Biochemist: How does a small helical binder grip a surface made mostly of loops, where proline and aromatic rings lie among charged and polar groups? Covering the rings sheds water, but any polar group buried along with them needs a new partner. The target is a bacterial L,D-transpeptidase catalytic domain-containing protein.

Its sequence is: MDRLSDINVTAKPGAKTGRLTAGNHDFPCAIGRTGLAGEKREGDGGTPIGTFPLRELRYRQDRLAAPETGLPLIPIGPKDGWCDASADPAYNRPVDFPYTASAEQMWRDDHLYDLVIVVGYNDDPVVPEAGSAIFIHLAKEKNGELQPTQGCVSLRLDDMLALLARIDDETVISISG

The 72-residue minibinder starts as: KKDHSDESPEEEKERIRQNYIEAGVGMFKYYLKVYRENPESEENRENVLNVIRLALKDADLLEKLIKILEAL

Predicted starting complex, target first:
């Protein structure tokens, strides 16, 4: 299996879409509603500029078979959350519902989190207010157009599956504009 | 992921409460479905029971779970 050491996301200034390149693949992707962010803050809607590790794939085992990938696989369950409360001790970490601070539900009714690559942004160490829950996940489309995220990178399903087959937990993502 | 930057403290508290209730309901629906498909599984039974135990400490959640059961 030919695993890549790095993948790249590029977007023009102010753009809400860009390109994800992975070896000889070149995929359209969506990024945050405010574009690329050089100094990201929690809630700013921006996709962070920088180079980050890829940690694991979280996936809806009840909806799809385990995809081919070198990433550690973790099935998403109905109690799974991701804390986005900056003052909480678990900020930018997985938590179990029920939870007493703000957290995203990973168990969504839509399909956006059927496949979720966890990007190691602001996770070692975690800095309060610097942003949370930066993933590569499935794209929302409207009239064939990729919709902006709140800071994540998103890909169409077939592109995500092709990407997953080429990466492992030593692959880094570089995001630049 | 949601933009929460302009919430009041009261709006934040209500959102967290709603997320808590929605998570409990989602867990119950899923684990109940899985249990009904294979009730002989000890794990499936325990997963349903754990949500019920949670609801016994939370009247709002319990009311939601009862409505789900009544609709079966």
């Amino acid at each position: 299996m030919d695993r890549l050491s790095d993948i790249n996301v590029t977007a023009k200034p102010g753009a809400k879409t860009g390109r994800l390149t992975a070896g000889n693949h070149d995929f359209p992707c969506a990024i945050g509603r405010t574009g690329l962010a050089g100094e990201k803050r929690e809630g700013d809607g921006g996709t962070p500029i920088g180079t980050f590790p890829l940690r694991e794939l979280r996936y809806r085992q009840d909806r799809l078979a385990a995809p081919e990938t070198g990433l550690p696989l973790i099935p998403i369950g109905p109690k799974d959350g991701w804390c986005d409360a900056s003052a909480d001790p678990a900020y930018n970490r997985p938590v179990d519902f029920p939870y007493t601070a703000s957290a995203e539900q990973m168990w969504r009714d839509d399909h956006l989190y059927d496949l979720v690559i966890v990007v190691g942004y602001n996770d070692d160490p975690v800095v309060p207010e610097a942003g949370s829950a930066i993933f590569i996940h499935l794209a929302k489309e409207k009239n064939g157009e990729l919709q902006p995220t709140q800071g994540c990178v998103s890909l169409r399903l077939d592109d995500m599956l092709a990407l997953l087959a080429r990466i492992d937990d030593e692959t880094v993502i570089s995001i630049s504009g | 992921k949601k933009d929460h930057s302009d919430e009041s403290p009261e709006e934040e508290k209500e959102r967290i409460r709603q997320n808590y209730i929605e998570a409990g309901v989602g867990m119950f629906k899923y684990y109940l479905k899985v249990y009904r498909e294979n009730p002989e599984s000890e794990e499936n039974r325990e997963n349903v029971l754990n949500v019920i135990r949670l609801a016994l400490k939370d009247a709002d959640l319990l009311e939601k779970l009862i409505k789900i059961l009544e609709a079966l």

Structural biologist: All structures and binding changes here come from a model's assessment of each variant's interface, not from measurement. Initially, the binder's first helix lays Ile16, Tyr20, Ala23, Met27, Tyr30 and Tyr31 across a target surface that includes Ala101, Pro98, Phe97, Pro78 and Trp107. In the binder's N-terminal loop, Lys1 and Asp3 form salt bridges with target Glu42 and Arg33. Each variant is compared with the parent sequence, meaning the best design so far.

Biochemist: What happens with Asp3Val + Tyr31Ile, in that loop and the first helix?

Structural biologist: It is predicted to bind far worse. In the parent, Asp3 pairs with target Arg33 and Tyr31 rests on target Pro78. The variant cannot be placed reliably on the target, so its contacts are unknown, and the loss cannot be assigned to either substitution.

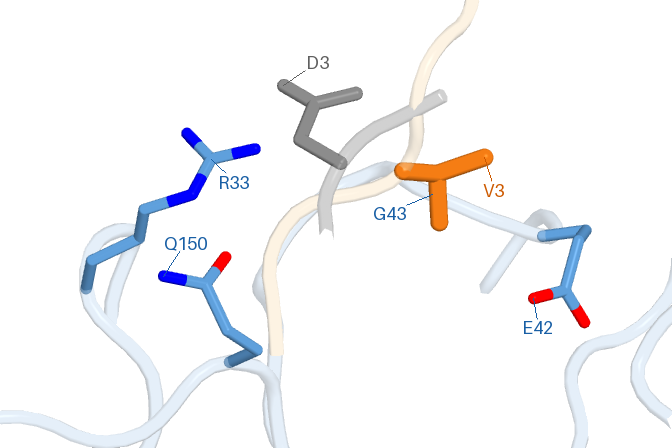
Asp3Val, with the variant laid onto the parent's pose, showing the old side chain in gray, the new in orange, and target Arg33, Glu42, Gly43 and Gln150 in blue. In every panel, a dashed line is a polar contact in that particular model; the text counts only contacts that most of the models share.

Biochemist: And Glu22Asp + Asn50Glu, in the first and second helices?

Structural biologist: The calculation favors this pair, and it becomes the parent sequence. Residue 22 only grazes target Gln105 either way. Asn50 has no consistent contact, whereas Glu50 forms a salt bridge with target Lys79. That charge pairing is the likelier explanation, though neither substitution is tested alone.

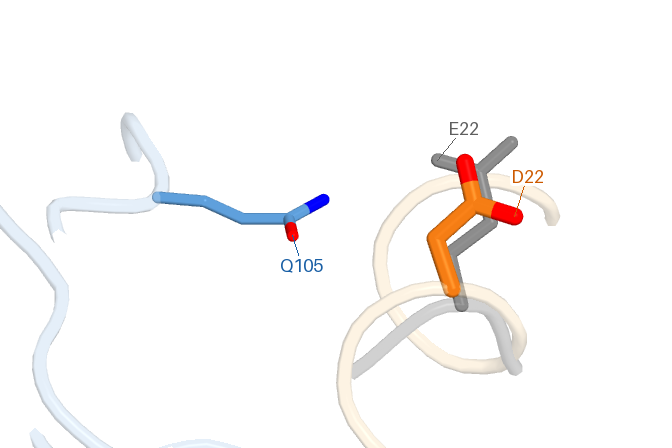
Glu22Asp beside target Gln105.

Biochemist: How does Lys1Ala + Tyr31Leu fare?

Structural biologist: It is strongly disfavored by the calculation. The parent's Lys1 pairs with target Glu42, lies against Glu104, and hydrogen bonds to Ser132 and, through backbone, Tyr113. Alanine lacks that charged side chain, and leucine removes the ring that meets target Pro78. Either could matter, and no dependable pose emerges to distinguish them.

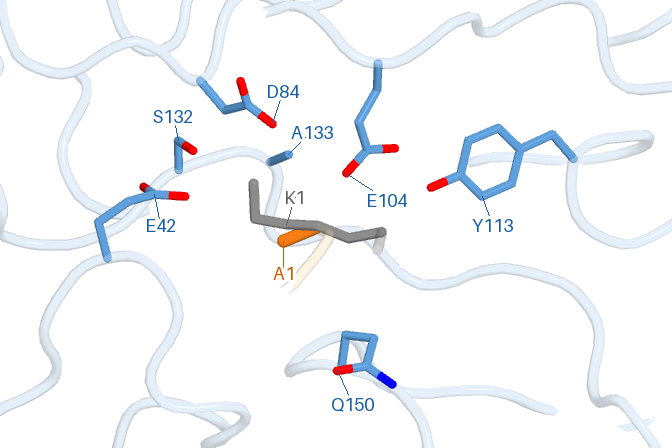
Lys1Ala among target Glu42, Glu104, Tyr113 and Ser132.

Biochemist: What about Asn19Thr alone, in the first helix?

Structural biologist: That variant is predicted to bind far better and is carried forward. Asn19 merely brushes target Ala103 and Gln105, while Thr19 sits against Phe97. Threonine's branched side chain carries a methyl group, which probably suits an aromatic surface better than a polar amide does. Binder His4 also gains a hydrogen bond to target Asp84.

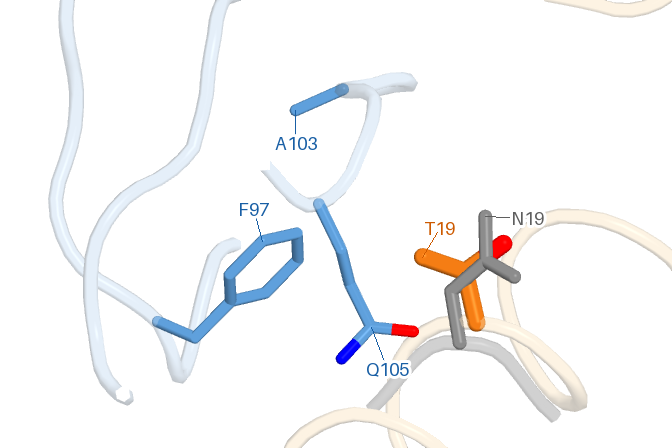
Asn19Thr with target Phe97, Ala103 and Gln105.

Biochemist: What comes of His4Glu + Ala23Ile?

Structural biologist: Predicted binding is far worse. In the parent, loop residue His4 bonds to target Asp84, and Ala23 nestles against Phe97 and Gln105. The variant has no trustworthy placement, so I can only infer that glutamate might repel Asp84, or that isoleucine is too bulky where the helix lies close to the target.

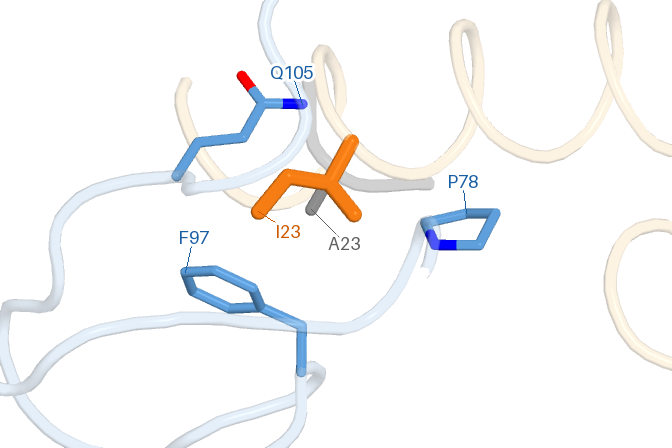
Ala23Ile near target Pro78, Phe97 and Gln105.

Biochemist: And the combination Thr19Gln + Ala23Ile?

Structural biologist: The calculation disfavors it heavily. Both positions still touch target Phe97, Ile23 keeps the Gln105 contact, and Gln19 adds a hydrogen bond to the Ala103 backbone, although binder His4 loses its bond to Asp84. Those contacts hardly explain so large a drop. Ile23 appears in two poor variants, which suggests crowding without isolating it.

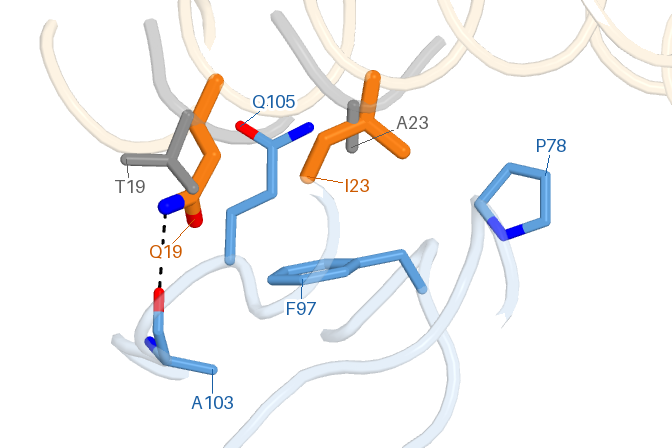
Thr19Gln + Ala23Ile with target Pro78, Phe97, Ala103 and Gln105.

Biochemist: What does Lys1Arg do?

Structural biologist: Predicted binding is essentially unchanged, so lysine stays. Arginine retains contact with target Glu104 but gives up the Glu42 salt bridge, the Ser132 hydrogen bonds and the Gln150 contact. The bond from binder His4 to Asp84 disappears too. These loop interactions apparently contribute little, perhaps because water competes well for exposed polar groups.

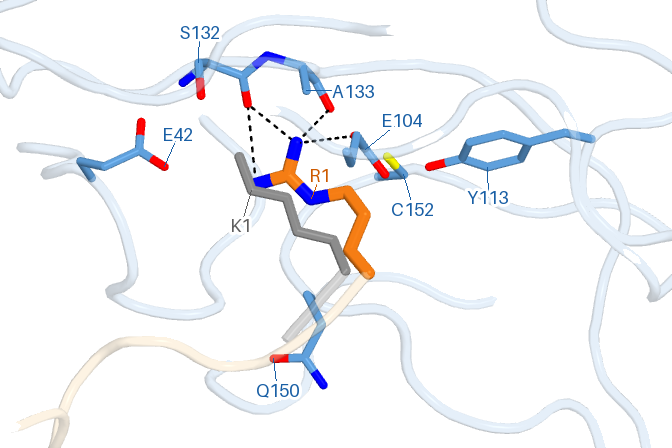
Lys1Arg near target Glu42, Glu104, Ser132 and Gln150.

Biochemist: How about Ser5Asn + Tyr20Asn, in the loop and first helix?

Structural biologist: This variant is predicted to bind better and becomes the parent sequence. Position 5 loses a faint contact with target Gly43. Asn20 stays against Pro98, as tyrosine does, and adds a hydrogen bond to the target's Tyr99 backbone. Loops often leave backbone groups available, so a short amide plausibly fits here, though the two substitutions are not separated. Binder Met27 also gains contact with Phe97, while Lys1 leaves target Glu104 and Gln150, and His4 releases Asp84.

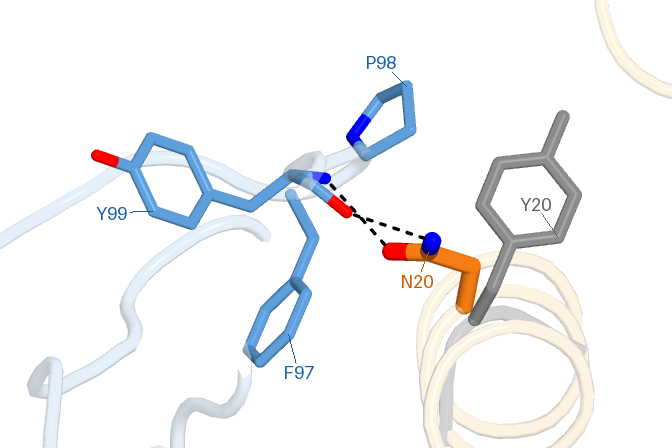
Tyr20Asn beside target Phe97, Pro98 and Tyr99.

Biochemist: What is the result for Tyr31Ile by itself?

Structural biologist: It is predicted to bind worse. Tyr31 lies against target Pro78, but isoleucine finds no lasting partner. Other contacts go too: binder Met27 with Phe97, Glu50 with Lys79, and Leu54 with Pro98. Aromatic faces pack well against proline, and this one may help seat both helices.

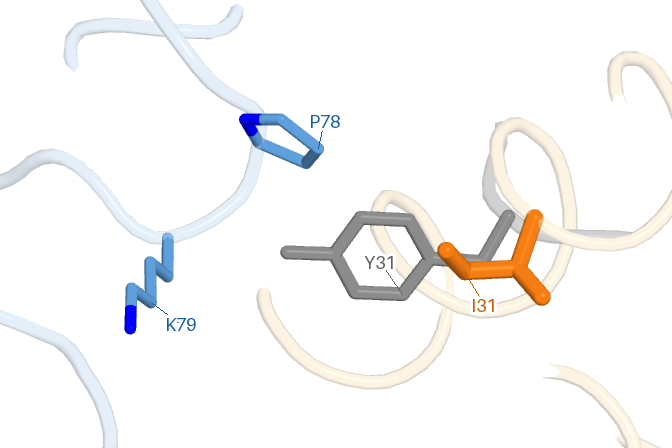
Tyr31Ile with target Pro78 and Lys79.

Biochemist: And Lys1Thr + Thr19Ile?

Structural biologist: The calculation rates it about level with the parent, which is retained. Thr1 trades the salt bridge to target Glu42 for a backbone hydrogen bond. Ile19 meets Phe97 as threonine does, suggesting that their shared branched shape matters more than the hydroxyl.

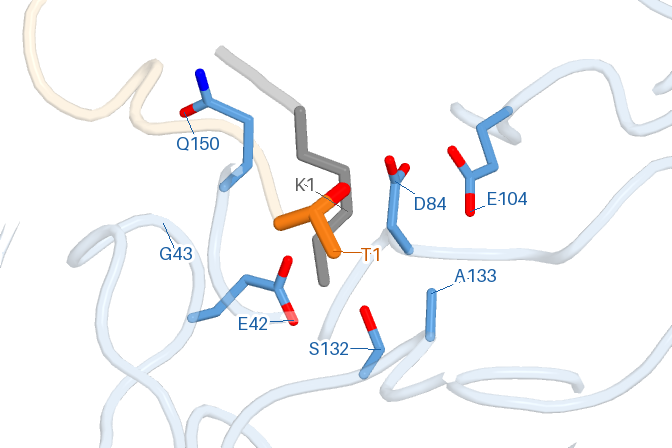
Lys1Thr near target Glu42, Gly43, Glu104 and Gln150.

Biochemist: What about Lys1Thr + Tyr31Phe?

Structural biologist: Predicted binding holds steady, and neither substitution is kept. Thr1 loses target Glu42, while Phe31 covers Pro78 and also touches Lys79. Set beside the isoleucine and leucine variants, this suggests that position 31 needs its aromatic ring but can spare the hydroxyl.

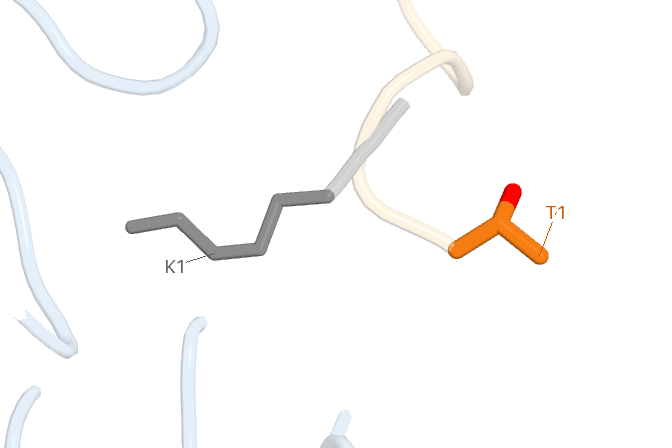
Lys1Thr, with the parent laid onto the new pose and no target residue close enough to draw.

Biochemist: Lys1Glu + Asp3Arg reverses two charges in the loop. What follows?

Structural biologist: It is neither favored nor disfavored by the calculation, so the parent stands. The salt bridge to target Glu42 and a glancing contact with Gly43 vanish, and neither new residue settles on the target. In this parent, those charges seem dispensable.

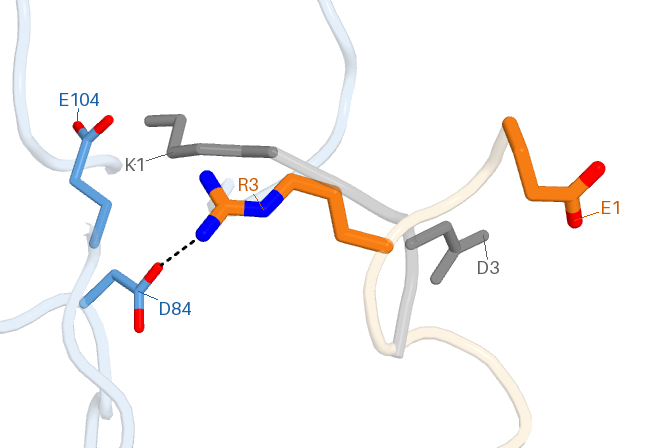
Lys1Glu + Asp3Arg, with the parent laid onto the new pose, near target Asp84 and Glu104.

Biochemist: How does Val25Tyr + Asn38Asp compare, in the first helix and the loop after it?

Structural biologist: It is predicted to bind about equally well and is not adopted. Neither position engages the target consistently, before or after. Elsewhere, binder Lys29 gains a salt bridge to target Asp109 and Lys1 touches Gln150, without evident benefit.

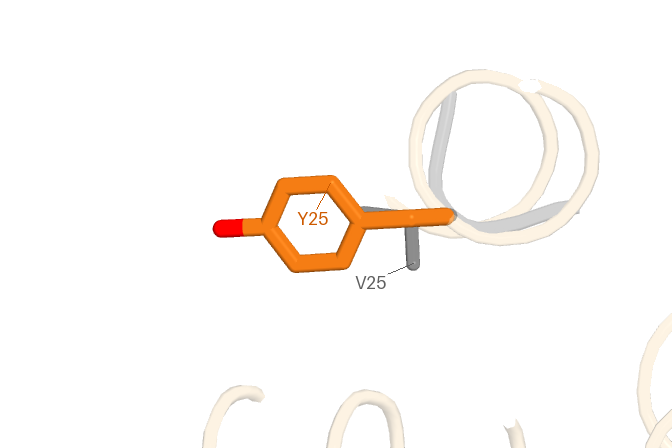
Val25Tyr, with no target residue near enough to draw.

Biochemist: And Lys1Tyr + Thr19Trp?

Structural biologist: This pair is predicted to bind far worse. Tyr1 touches target Gln150 instead of pairing with Glu42, and Trp19 contacts Ala103 instead of Phe97. Since position 1 tolerates several other residues, I suspect the large indole cannot fit where threonine and isoleucine do, although the pair leaves that unproven.

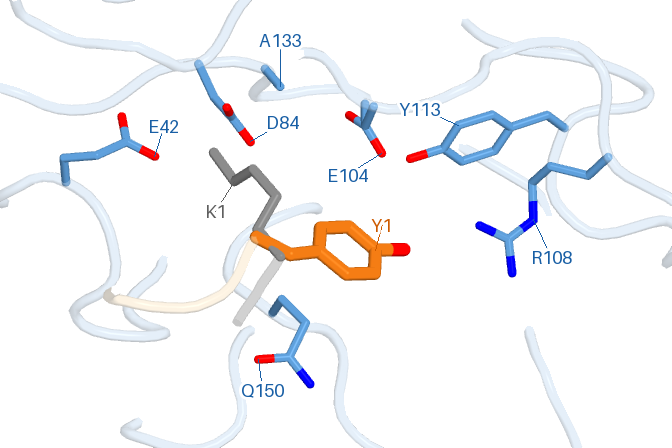
Lys1Tyr among target Glu42, Glu104, Tyr113 and Gln150.

Biochemist: What happens with Glu12Arg + Asp22Arg, both in the first helix?

Structural biologist: The calculation shows no real preference, and the parent remains. Position 12 stays free of the target. Residue 22 goes from skimming target Gln105 to making a backbone hydrogen bond with it. Neither position appears to need a negative charge.

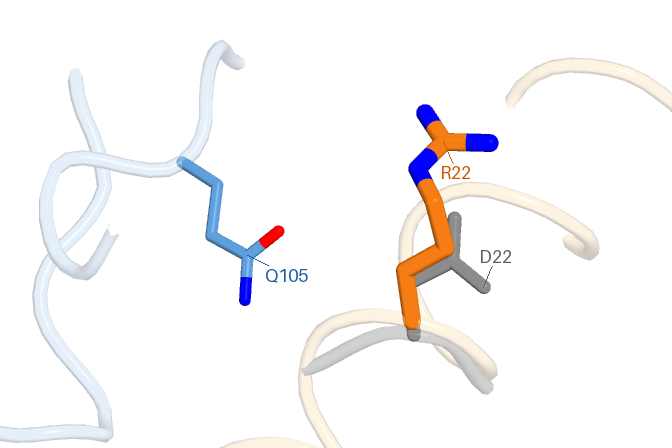
Asp22Arg beside target Gln105.

Biochemist: What about Gly26Gln, farther along that helix?

Structural biologist: Predicted binding is much the same, so glycine stays. Gly26 scarcely reaches target Pro78 and Trp107, whereas glutamine lies against Trp107. Binder Thr19 also picks up Gln105, and Lys1 picks up Glu104. There is room for a side chain, but the cost of immobilizing a flexible, polar one may offset the added packing.

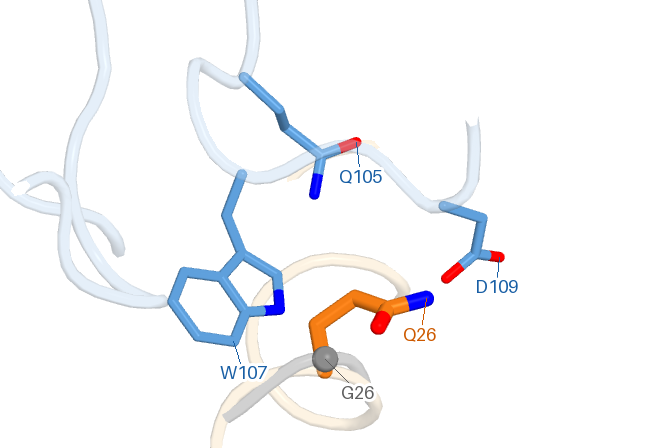
Gly26Gln with target Gln105, Trp107 and Asp109.

Biochemist: And Asp3Gln + Asp22Leu?

Structural biologist: They leave predicted binding about where it is and are not carried forward. Gln3 loses the marginal contact with target Gly43, and binder Lys1 gains a salt bridge to Glu104. Leu22, like aspartate, only skirts target Gln105, probably burying too little surface to benefit from being hydrophobic.

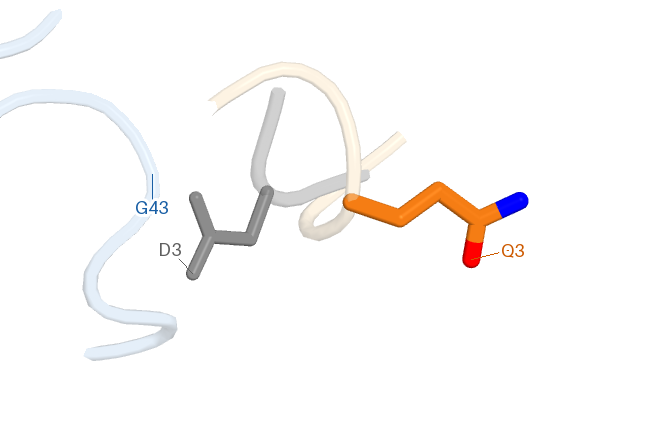
Asp3Gln near target Gly43.

Biochemist: How does Asn5Ser + Lys57Glu fare, in the N-terminal loop and second helix?

Structural biologist: The calculation finds little difference, and the parent is kept. Neither position holds a target contact in either form, though binder Lys1 gains one with Glu104. Restoring serine without apparent cost points toward Tyr20Asn as the useful half of the earlier pair, provided Lys57Glu masks nothing.

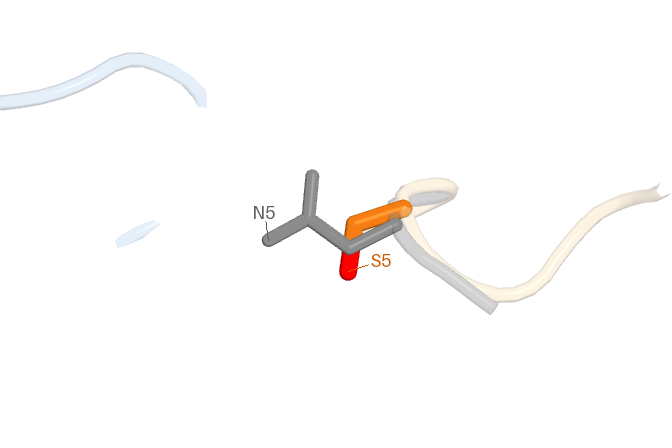
Asn5Ser, with no target residue within drawing distance.

Biochemist: Which design ranks best overall?

Structural biologist: The one carrying Ser5Asn + Asn19Thr + Tyr20Asn + Glu22Asp + Asn50Glu. It is predicted to bind far better than the starting design, and its interface is modelled with confidence.

Its sequence is: KKDHNDESPEEEKERIRQTNIDAGVGMFKYYLKVYRENPESEENRENVLEVIRLALKDADLLEKLIKILEAL

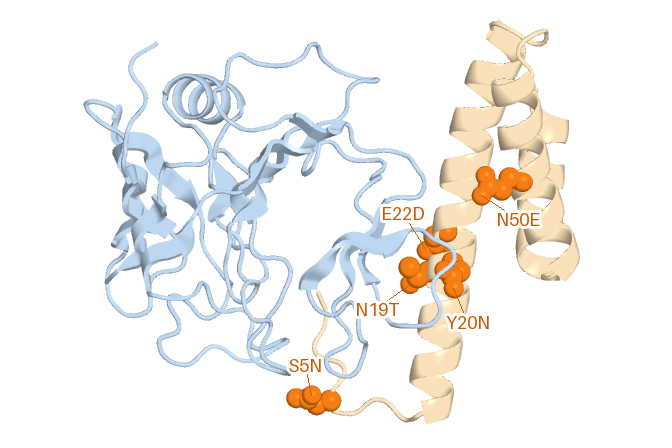
The whole final complex, with the target in pale blue, the binder in pale orange, and side chains that differ from the start as orange spheres.

Biochemist: So what does this target want from a binder?

Structural biologist: The predictions favor a helix fitted closely over target Phe97, Pro98 and Pro78. On the binder, that suggests a compact, branched threonine or isoleucine at 19 and a small alanine at 23, both against Phe97, with tyrosine or phenylalanine at 31 against Pro78. The favored polar residues have specific partners: Asn20 bonds to the target's Tyr99 backbone, and Glu50 pairs with its Lys79.

Other binder residues complete the modelled interface, though none is varied here. Arg15 and Ile16 meet target Ser102, Met27 spans Pro78, Lys79 and Phe97, Tyr30 touches Asp62, Pro78 and Trp107, and Leu54 rests on Pro98.

Changing charges in the binder's N-terminal loop or at peripheral positions such as 12 and 22 brings little predicted gain in itself. The calculation argues against replacing the ring at 31 with an aliphatic side chain and, less certainly because those substitutions come in pairs, against extra bulk at 23 or a long or very large side chain at 19.